Notes on covering a greasy helical patch with a small binder

A binder for this site has to solve a mixed chemical problem. The surface is built from helices, with a nonpolar patch of leucine, alanine and proline that water covers poorly. Around that patch sit charged and amide side chains that are comfortable in water and lose something if they are buried without a partner. A good binder must fit the greasy part closely without leaving the polar rim worse off.

The target was a bacterial antibiotic biosynthesis monooxygenase, and the chain used may be only one domain of it. The binder was a minibinder of 86 residues.

Target sequence: MLAVLFEVTVATPHRQRYLDLAALLRPQLDTIPGFISIKRFQSLTDSNRVLSLSWWENEHAISQWRQFEAHRMAQSEGKAQLFDGYRIHICEVVRQHEFQRSTRSEPAS

Starting binder sequence: SRKERIEERLKEFKKSLMKKYPSVKKVEYRVEGNNIYIRVAARDGSVKLRDILLELFNHLHPVINGIKDVEAKKKGYTYNIRIELQ

Predicted complex (target, then binder):
């Protein structure tokens, strides 16, 4: 299982356009064999910085998505107009631990 | 109204999509509240979901400000797309 850390710098006027494009393309992303999930996070200290965290079964699946992203840029006014910069890390999971609270109780008093 | 602006953009989307992709035989759309429904029927598989979605974005992004959810379903060579706005 692989994680992709895609950090983008998107000026405020273009941030919603980036998020809307990402949302609109989500059904296509869901068709890629080996795609697991994706979530996006806004930096707490830099409103122009967004992290896309995605989970993938293998590098082949990632490469199919990256080829699609490059193709998208060629067909539209693409990343030159949306991004001021980006950085990608592809990471292997070394160790995993998880906790989720099933139900939150009210305080006794 | 936002509905009217979206409908104007969808009219242009239909014209543009059918011009770019001759296999597209029918494009229908409707706006109901915060939902946009689009149906694209083609004669064959030469037009792909990604082509339709990118064309939709290019026409809609100037008049929308927040997409909450998108669903797309394929049946044969027909795509049914629902865009939920915030």
């Amino acid at each position: 299982m692989l994680a992709v850390l895609f950090e983008v710098t998107v000026a405020t006027p273009h941030r919603q356009r980036y998020l809307d494009l990402a949302a609109l393309l989500r059904p296509q992303l869901d068709t890629i064999p080996g795609f697991i999930s994706i979530k996006r996070f806004q930096s707490l200290t830099d409103s122009n910085r967004v992290l896309s965290l995605s989970w993938w079964e293998n590098e082949h699946a990632i490469s199919q998505w990256r080829q699609f992203e490059a193709h998208r840029m060629a067909q539209s006014e693409g990343k030159a107009q949306l991004f001021d910069g980006y950085r990608i890390h592809i990471c292997e999971v070394v160790r995993q631990h998880e906790f989720q609270r099933s139900t939150r109780s009210e305080p006794a008093s | 109204s936002r509905k009217e602006r979206i409908e104007e953009r969808l009219k242009e989307f239909k014209k543009s999509l059918m011009k770019k992709y001759p296999s597209v035989k029918k494009v229908e759309y409707r706006v109901e509240g915060n939902n946009i429904y689009i149906r694209v029927a083609a004669r064959d598989g030469s037009v792909k979901l990604r082509d339709i979605l990118l064309e939709l974005f290019n026409h809609l992004h100037p008049v929308i400000n927040g997409i909450k959810d998108v669903e797309a379903k394929k049946k044969g060579y027909t795509y049914n797309i629902r865009i939920e706005l915030q």

Both the structures and the verdicts on binding in these notes were computed, not measured. Whether any of these designs binds in reality is unknown.

On the target, the nonpolar patch included L21, A23, L24, L25 and P27, with F68 on a second helical stretch. R17, D20, Q28 and R72 supplied the polar surroundings. The starting binder met them mostly with its second helix, through L49, R50, L53, L54, F57 and H61. A loop carrying G66 and I67 reached D20, and V70, A72 and I83 contributed from two strands. Each variant below changed one binder residue of the working design, which at first was the starting binder.

The first variant was L53→T. Binder L53, on helix 2, lay against target L24 and L25. On the matter of L53→T, predicted binding was essentially unaffected, and the working design stayed as it was. The modelled T53 formed a hydrogen bond with target Q28 in place of the leucine contacts. A plausible reading is that this polar gain roughly offset the lost nonpolar contact.

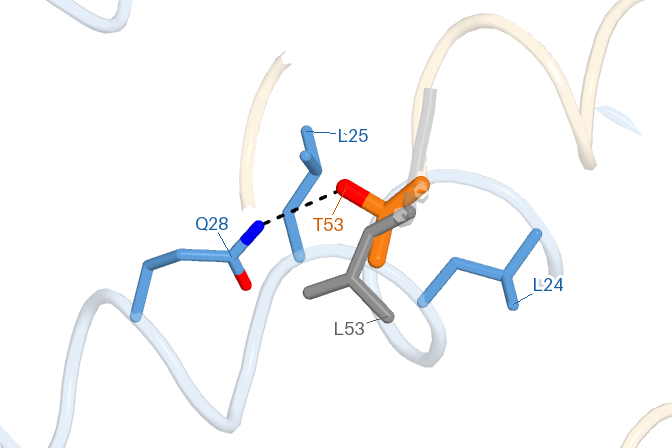
Close-up of L53→T, with the old side chain in gray, the new one in orange and target residues L24, L25 and Q28 in blue. Here and below, any dashes link polar atoms that lie close in one sampled model; some don't hold up in repeat predictions, and the text doesn't count them.

Next came V70→L. Binder V70, on strand 3, touched target L24 and P27. My guess, following the model, is that V70→L greatly weakens binding, and the substitution was dropped. The prediction did not settle on a reliable placement, so there were no new contacts to interpret. Leucine is larger than valine, and the space here may be too tight for it.

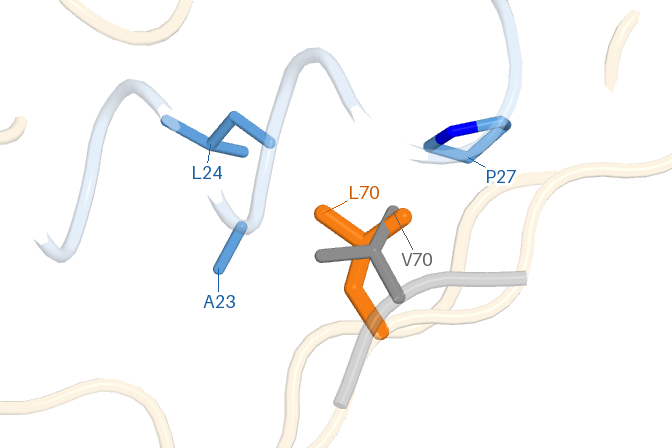
Close-up of V70→L, with target residues A23, L24 and P27 drawn.

The third variant was I83→F. Binder I83, on strand 4, rested against target L24. Think of I83→F as a severe downgrade to predicted binding; I83 was kept. Again the model gave no trustworthy arrangement of the two chains. The bulk of the aromatic ring is a possible cause, but no contacts were available to confirm it.

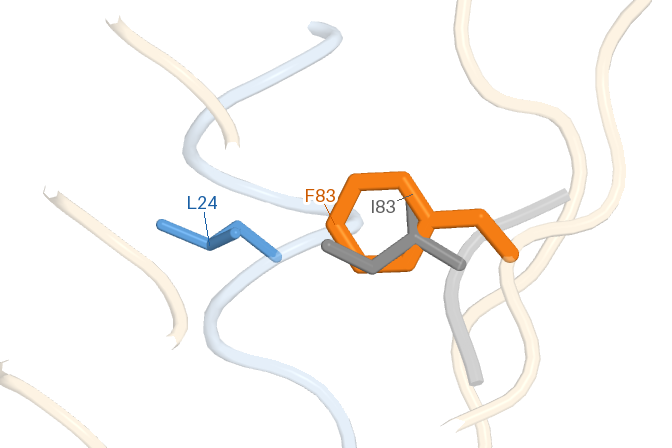
Close-up of I83→F, with target residue L24 drawn.

Then F57→W was tried. Binder F57, on helix 2, contacted target R17, D20, L21 and L24. Model output for F57→W: improved binding to the target, by a plain margin, so W57 entered the working design. W57 kept the same four target partners, while V70 gained contact with A23, L53 lost L24 and L54 lost L25. The larger aromatic surface of tryptophan probably helped, though the contact list alone does not prove it.

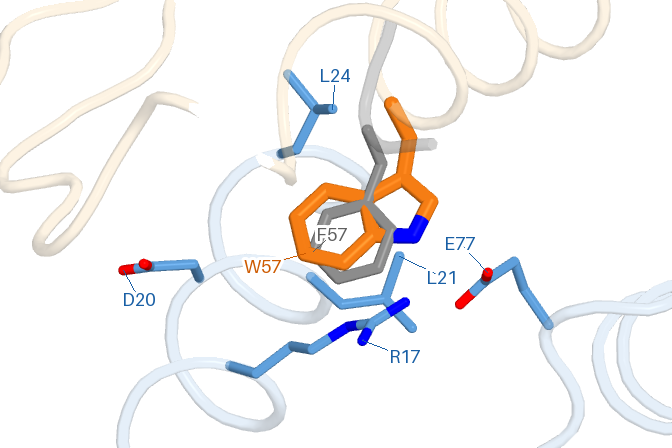
Close-up of F57→W, with target residues R17, D20, L21, L24 and E77 drawn.

The same position was then changed by W57→H. Binder W57 was touching target R17, D20, L21 and L24. On the matter of W57→H, predicted binding suffered, and tryptophan was retained. The histidine side chain made a hydrogen bond to the backbone of R17 and still touched R17, L21 and L24, but contact with D20 was gone. Histidine is smaller and more polar, so it likely covered the nonpolar surface less well, and the new hydrogen bond did not make up for that.

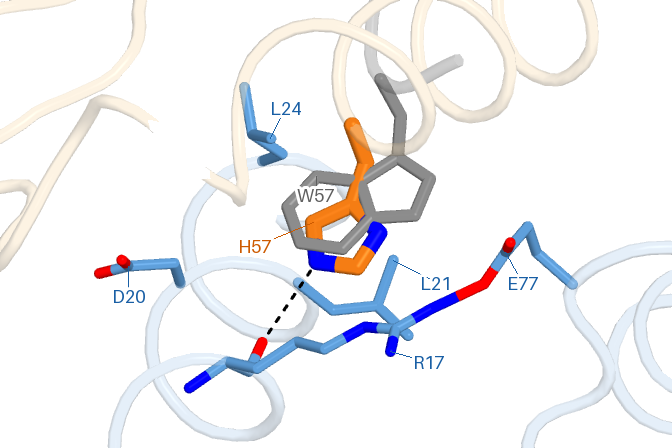
Close-up of W57→H, with target residues R17, D20, L21, L24 and E77 drawn.

N65→S moved attention to the loop. Binder N65 sat at the margin, only grazing target Q16 and D20. My guess is that N65→S leaves binding about where it was, as the model predicted, and the working design did not change. S65 made the same marginal contacts, although V70 lost its contact with A23. One small polar residue had replaced another at the edge, which fits the small effect.

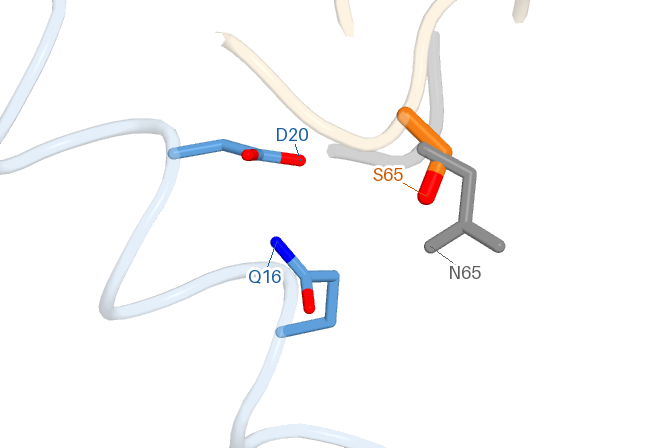
Close-up of N65→S, with target residues Q16 and D20 drawn.

L53→G returned to helix 2. In the working design, binder L53 now touched target L25 and P27. Think of L53→G as a downgrade to predicted binding; L53 stayed. G53 came only marginally near L24 and L25. Elsewhere, L56 gained contact with L24, and W57 gained contact with target L82 and a side-chain hydrogen bond to the backbone of R17. The likely cost was the loss of leucine's nonpolar side chain, which those gains did not repay.

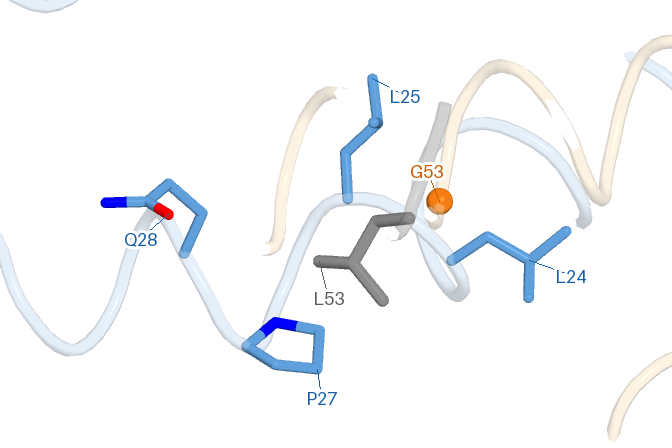
Close-up of L53→G, with target residues L24, L25, P27 and Q28 drawn.

V70→Y tested a much larger residue on strand 3. Binder V70 was in contact with target A23, L24 and P27. Model output for V70→Y: strongly impaired binding to the target, and valine remained. No dependable placement emerged, so the new contacts cannot be read. As with leucine at this position, excess size is a reasonable suspect.

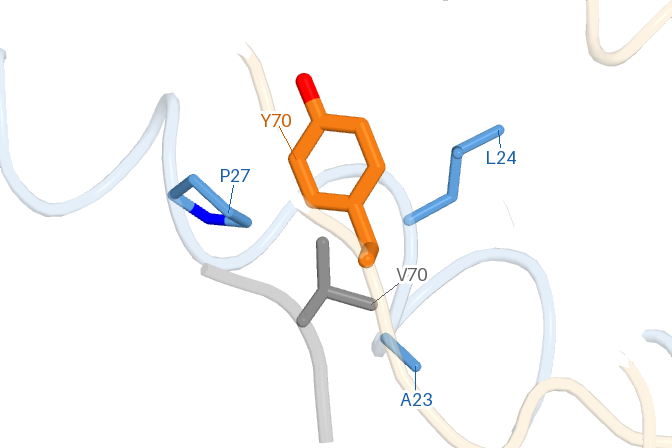
Close-up of V70→Y, with target residues A23, L24 and P27 drawn.

R50→F replaced a charged side chain with an aromatic one. Binder R50, on helix 2, touched target Q28 and F68, and its backbone hydrogen-bonded to Q28. On the matter of R50→F, predicted binding improved plainly, and F50 was carried forward alongside W57. The backbone hydrogen bond survived, and F50 touched L25 and R72 as well as Q28 and F68. The added nonpolar and aromatic contact probably accounts for the gain.

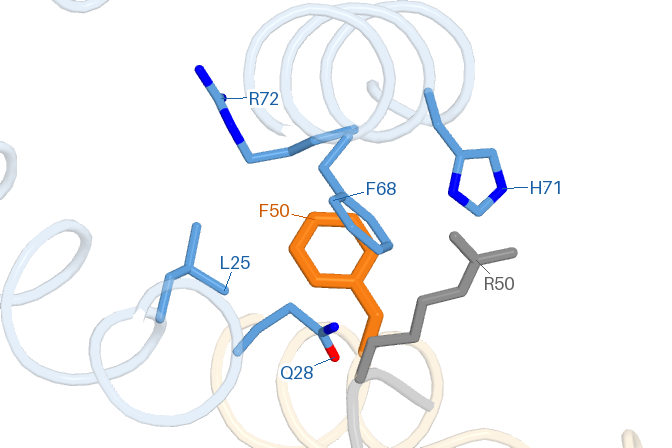
Close-up of R50→F, with target residues L25, Q28, F68, H71 and R72 drawn.

Y79→F removed a hydroxyl group from strand 4. Binder Y79 had no lasting contact with the target. My guess is that Y79→F leaves binding unchanged, in line with the prediction, and Y79 was kept. F79 made no lasting contact either. A residue this far from the interface would be expected to have little direct influence.

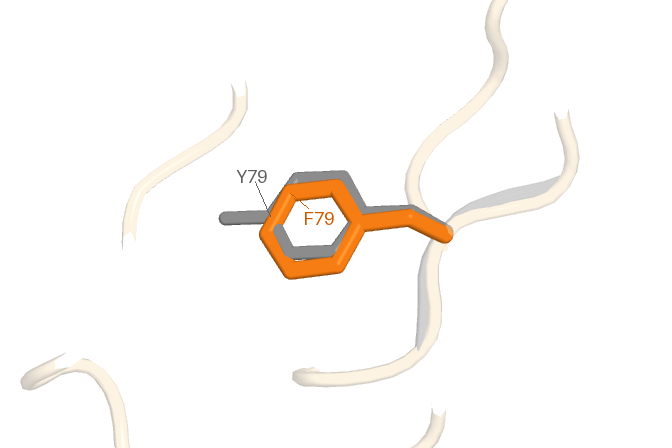
Close-up of Y79→F, with no target residue close enough to be drawn.

N65→S was then repeated, now with F50 in place. Binder N65 still only skimmed target Q16 and D20. Think of N65→S as a neutral edit for predicted binding here too; the working design kept asparagine. S65 met the same two residues just as lightly, and this time no other contact changed. Peripheral contact again seems the simplest explanation.

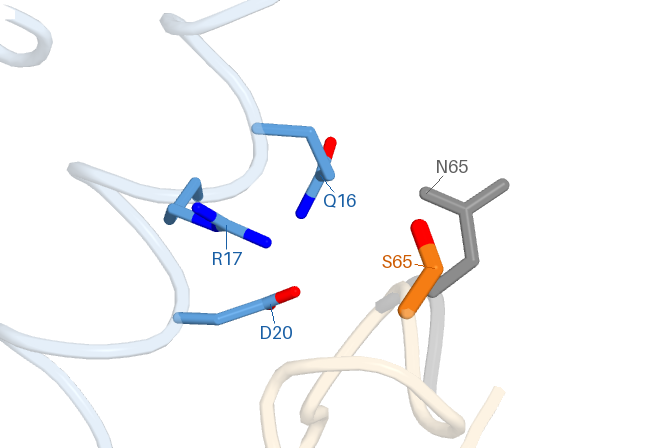
Close-up of N65→S in the updated working design, with target residues Q16, R17 and D20 drawn.

L53→Y put an aromatic residue at a position already tested with threonine and glycine. Binder L53 was touching target L25. Model output for L53→Y: strongly impaired binding to the target, so L53 was retained. The model found no placement it could support, leaving no contacts to compare. Tyrosine may simply be too bulky here.

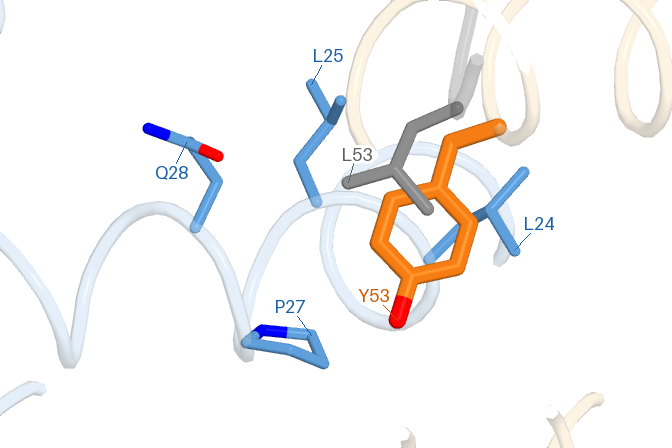
Close-up of L53→Y, with target residues L24, L25, P27 and Q28 drawn.

L54→V shortened a neighboring side chain. Binder L54, on helix 2, lay against target R72. On the matter of L54→V, predicted binding suffered, and leucine was kept. V54 lost R72 and made only slight contact with Q75. The smaller side chain probably reached less of the target.

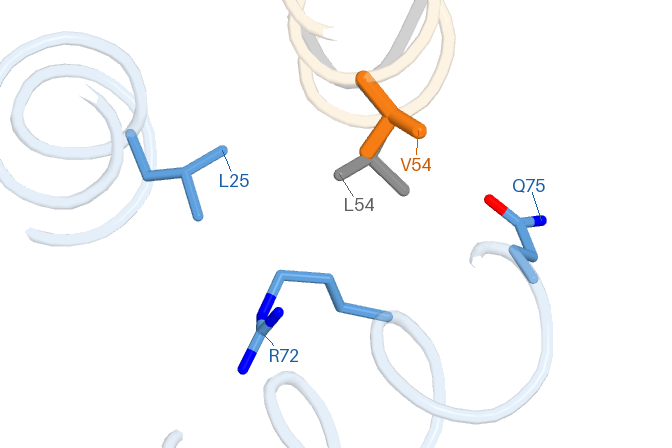
Close-up of L54→V, with target residues L25, R72 and Q75 drawn.

H61→W enlarged a residue further along helix 2. Binder H61 contributed a backbone hydrogen bond to target R17. My guess is that H61→W leaves binding much as it was, as the model predicted, and H61 stayed. W61 made side-chain contact with R17, but the backbone hydrogen bond was no longer seen. One interaction may have roughly paid for the other.

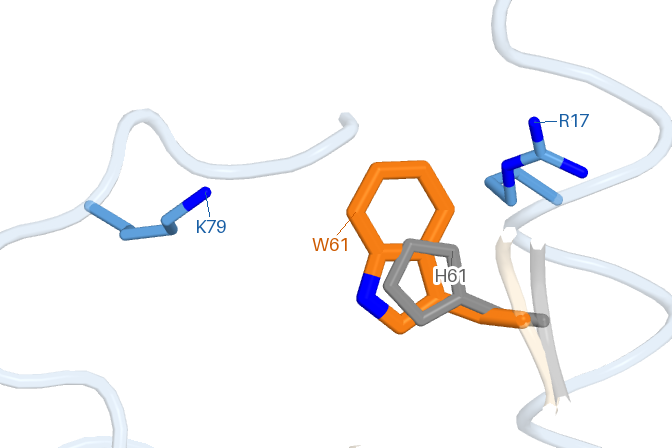
Close-up of H61→W, with target residues R17 and K79 drawn.

L49→V made another small reduction in size. Binder L49, on helix 2, touched target P27. Think of L49→V as a severe downgrade to predicted binding; L49 was kept. V49 lost P27 and barely met Q28. Lost nonpolar contact is a likely contributor, although one missing contact does not fully explain so large a drop.

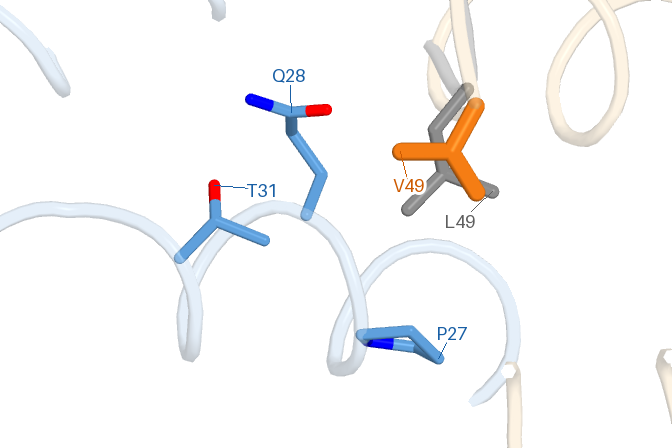
Close-up of L49→V, with target residues P27, Q28 and T31 drawn.

E71→S removed a negative charge from strand 3. Binder E71 was only slightly in contact with target P27. Model output for E71→S: essentially unaltered binding to the target, and E71 remained. S71 had the same slight contact. The charge appears to have mattered little at this spot.

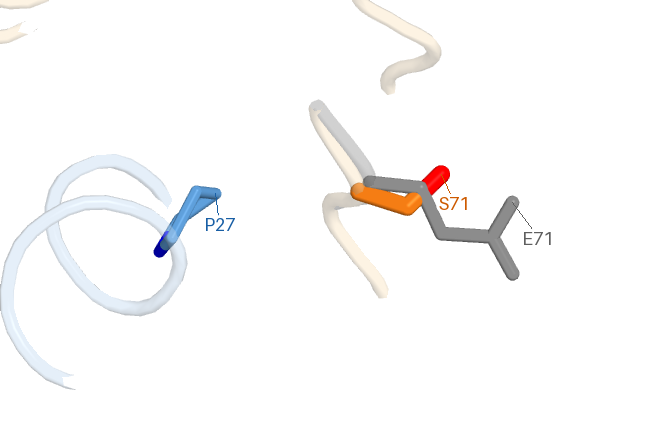
Close-up of E71→S, with target residue P27 drawn.

The best design overall was therefore the starting binder with F57→W/R50→F. It was predicted to bind far better than the start, and its modelled interface was confident.

Final binder sequence: SRKERIEERLKEFKKSLMKKYPSVKKVEYRVEGNNIYIRVAARDGSVKLFDILLELWNHLHPVINGIKDVEAKKKGYTYNIRIELQ

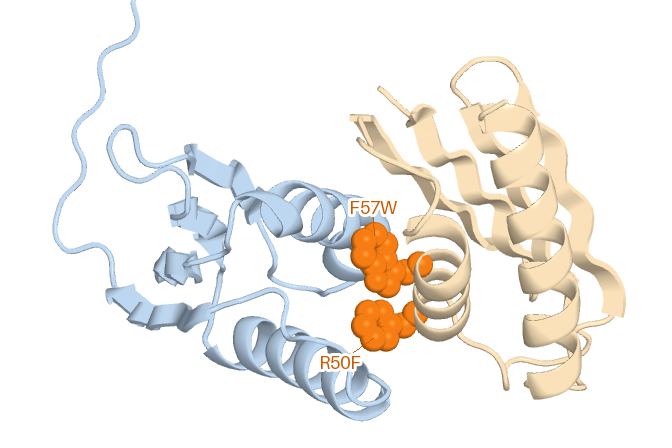
The whole final complex, with the target in pale blue, the binder in pale orange and the side chains that differ from the start as orange spheres.

What does this target want from a binder? The predictions favor a mostly nonpolar helix against the leucine and proline patch, with side chains sized to each place. At position 57, tryptophan was preferred to both phenylalanine and histidine, which suggests a broad aromatic surface beside R17, D20, L21 and L24. At position 50, phenylalanine was preferred to arginine, next to L25, Q28, F68 and R72.

Leucine is the safer choice at 49 and 54, where valine lost contact and was predicted to do worse. Position 53 is subtler: threonine was tolerated in the starting binder, but in later backgrounds glycine was worse and tyrosine much worse. A medium-sized side chain seems best there. On the strands, keep V70, since leucine and tyrosine both failed badly in the model, and keep I83 rather than phenylalanine.

The tested changes at 61, 65, 71 and 79 made little predicted difference, so those positions offer some freedom. G66 and I67, whose backbones hydrogen-bonded to D20, and A72, which touched P27, were never varied; keeping them is prudent, but their importance is untested. Above all, avoid trimming the leucines that touch the patch, and avoid adding bulk at 53, 70 or 83 merely because the surface is greasy.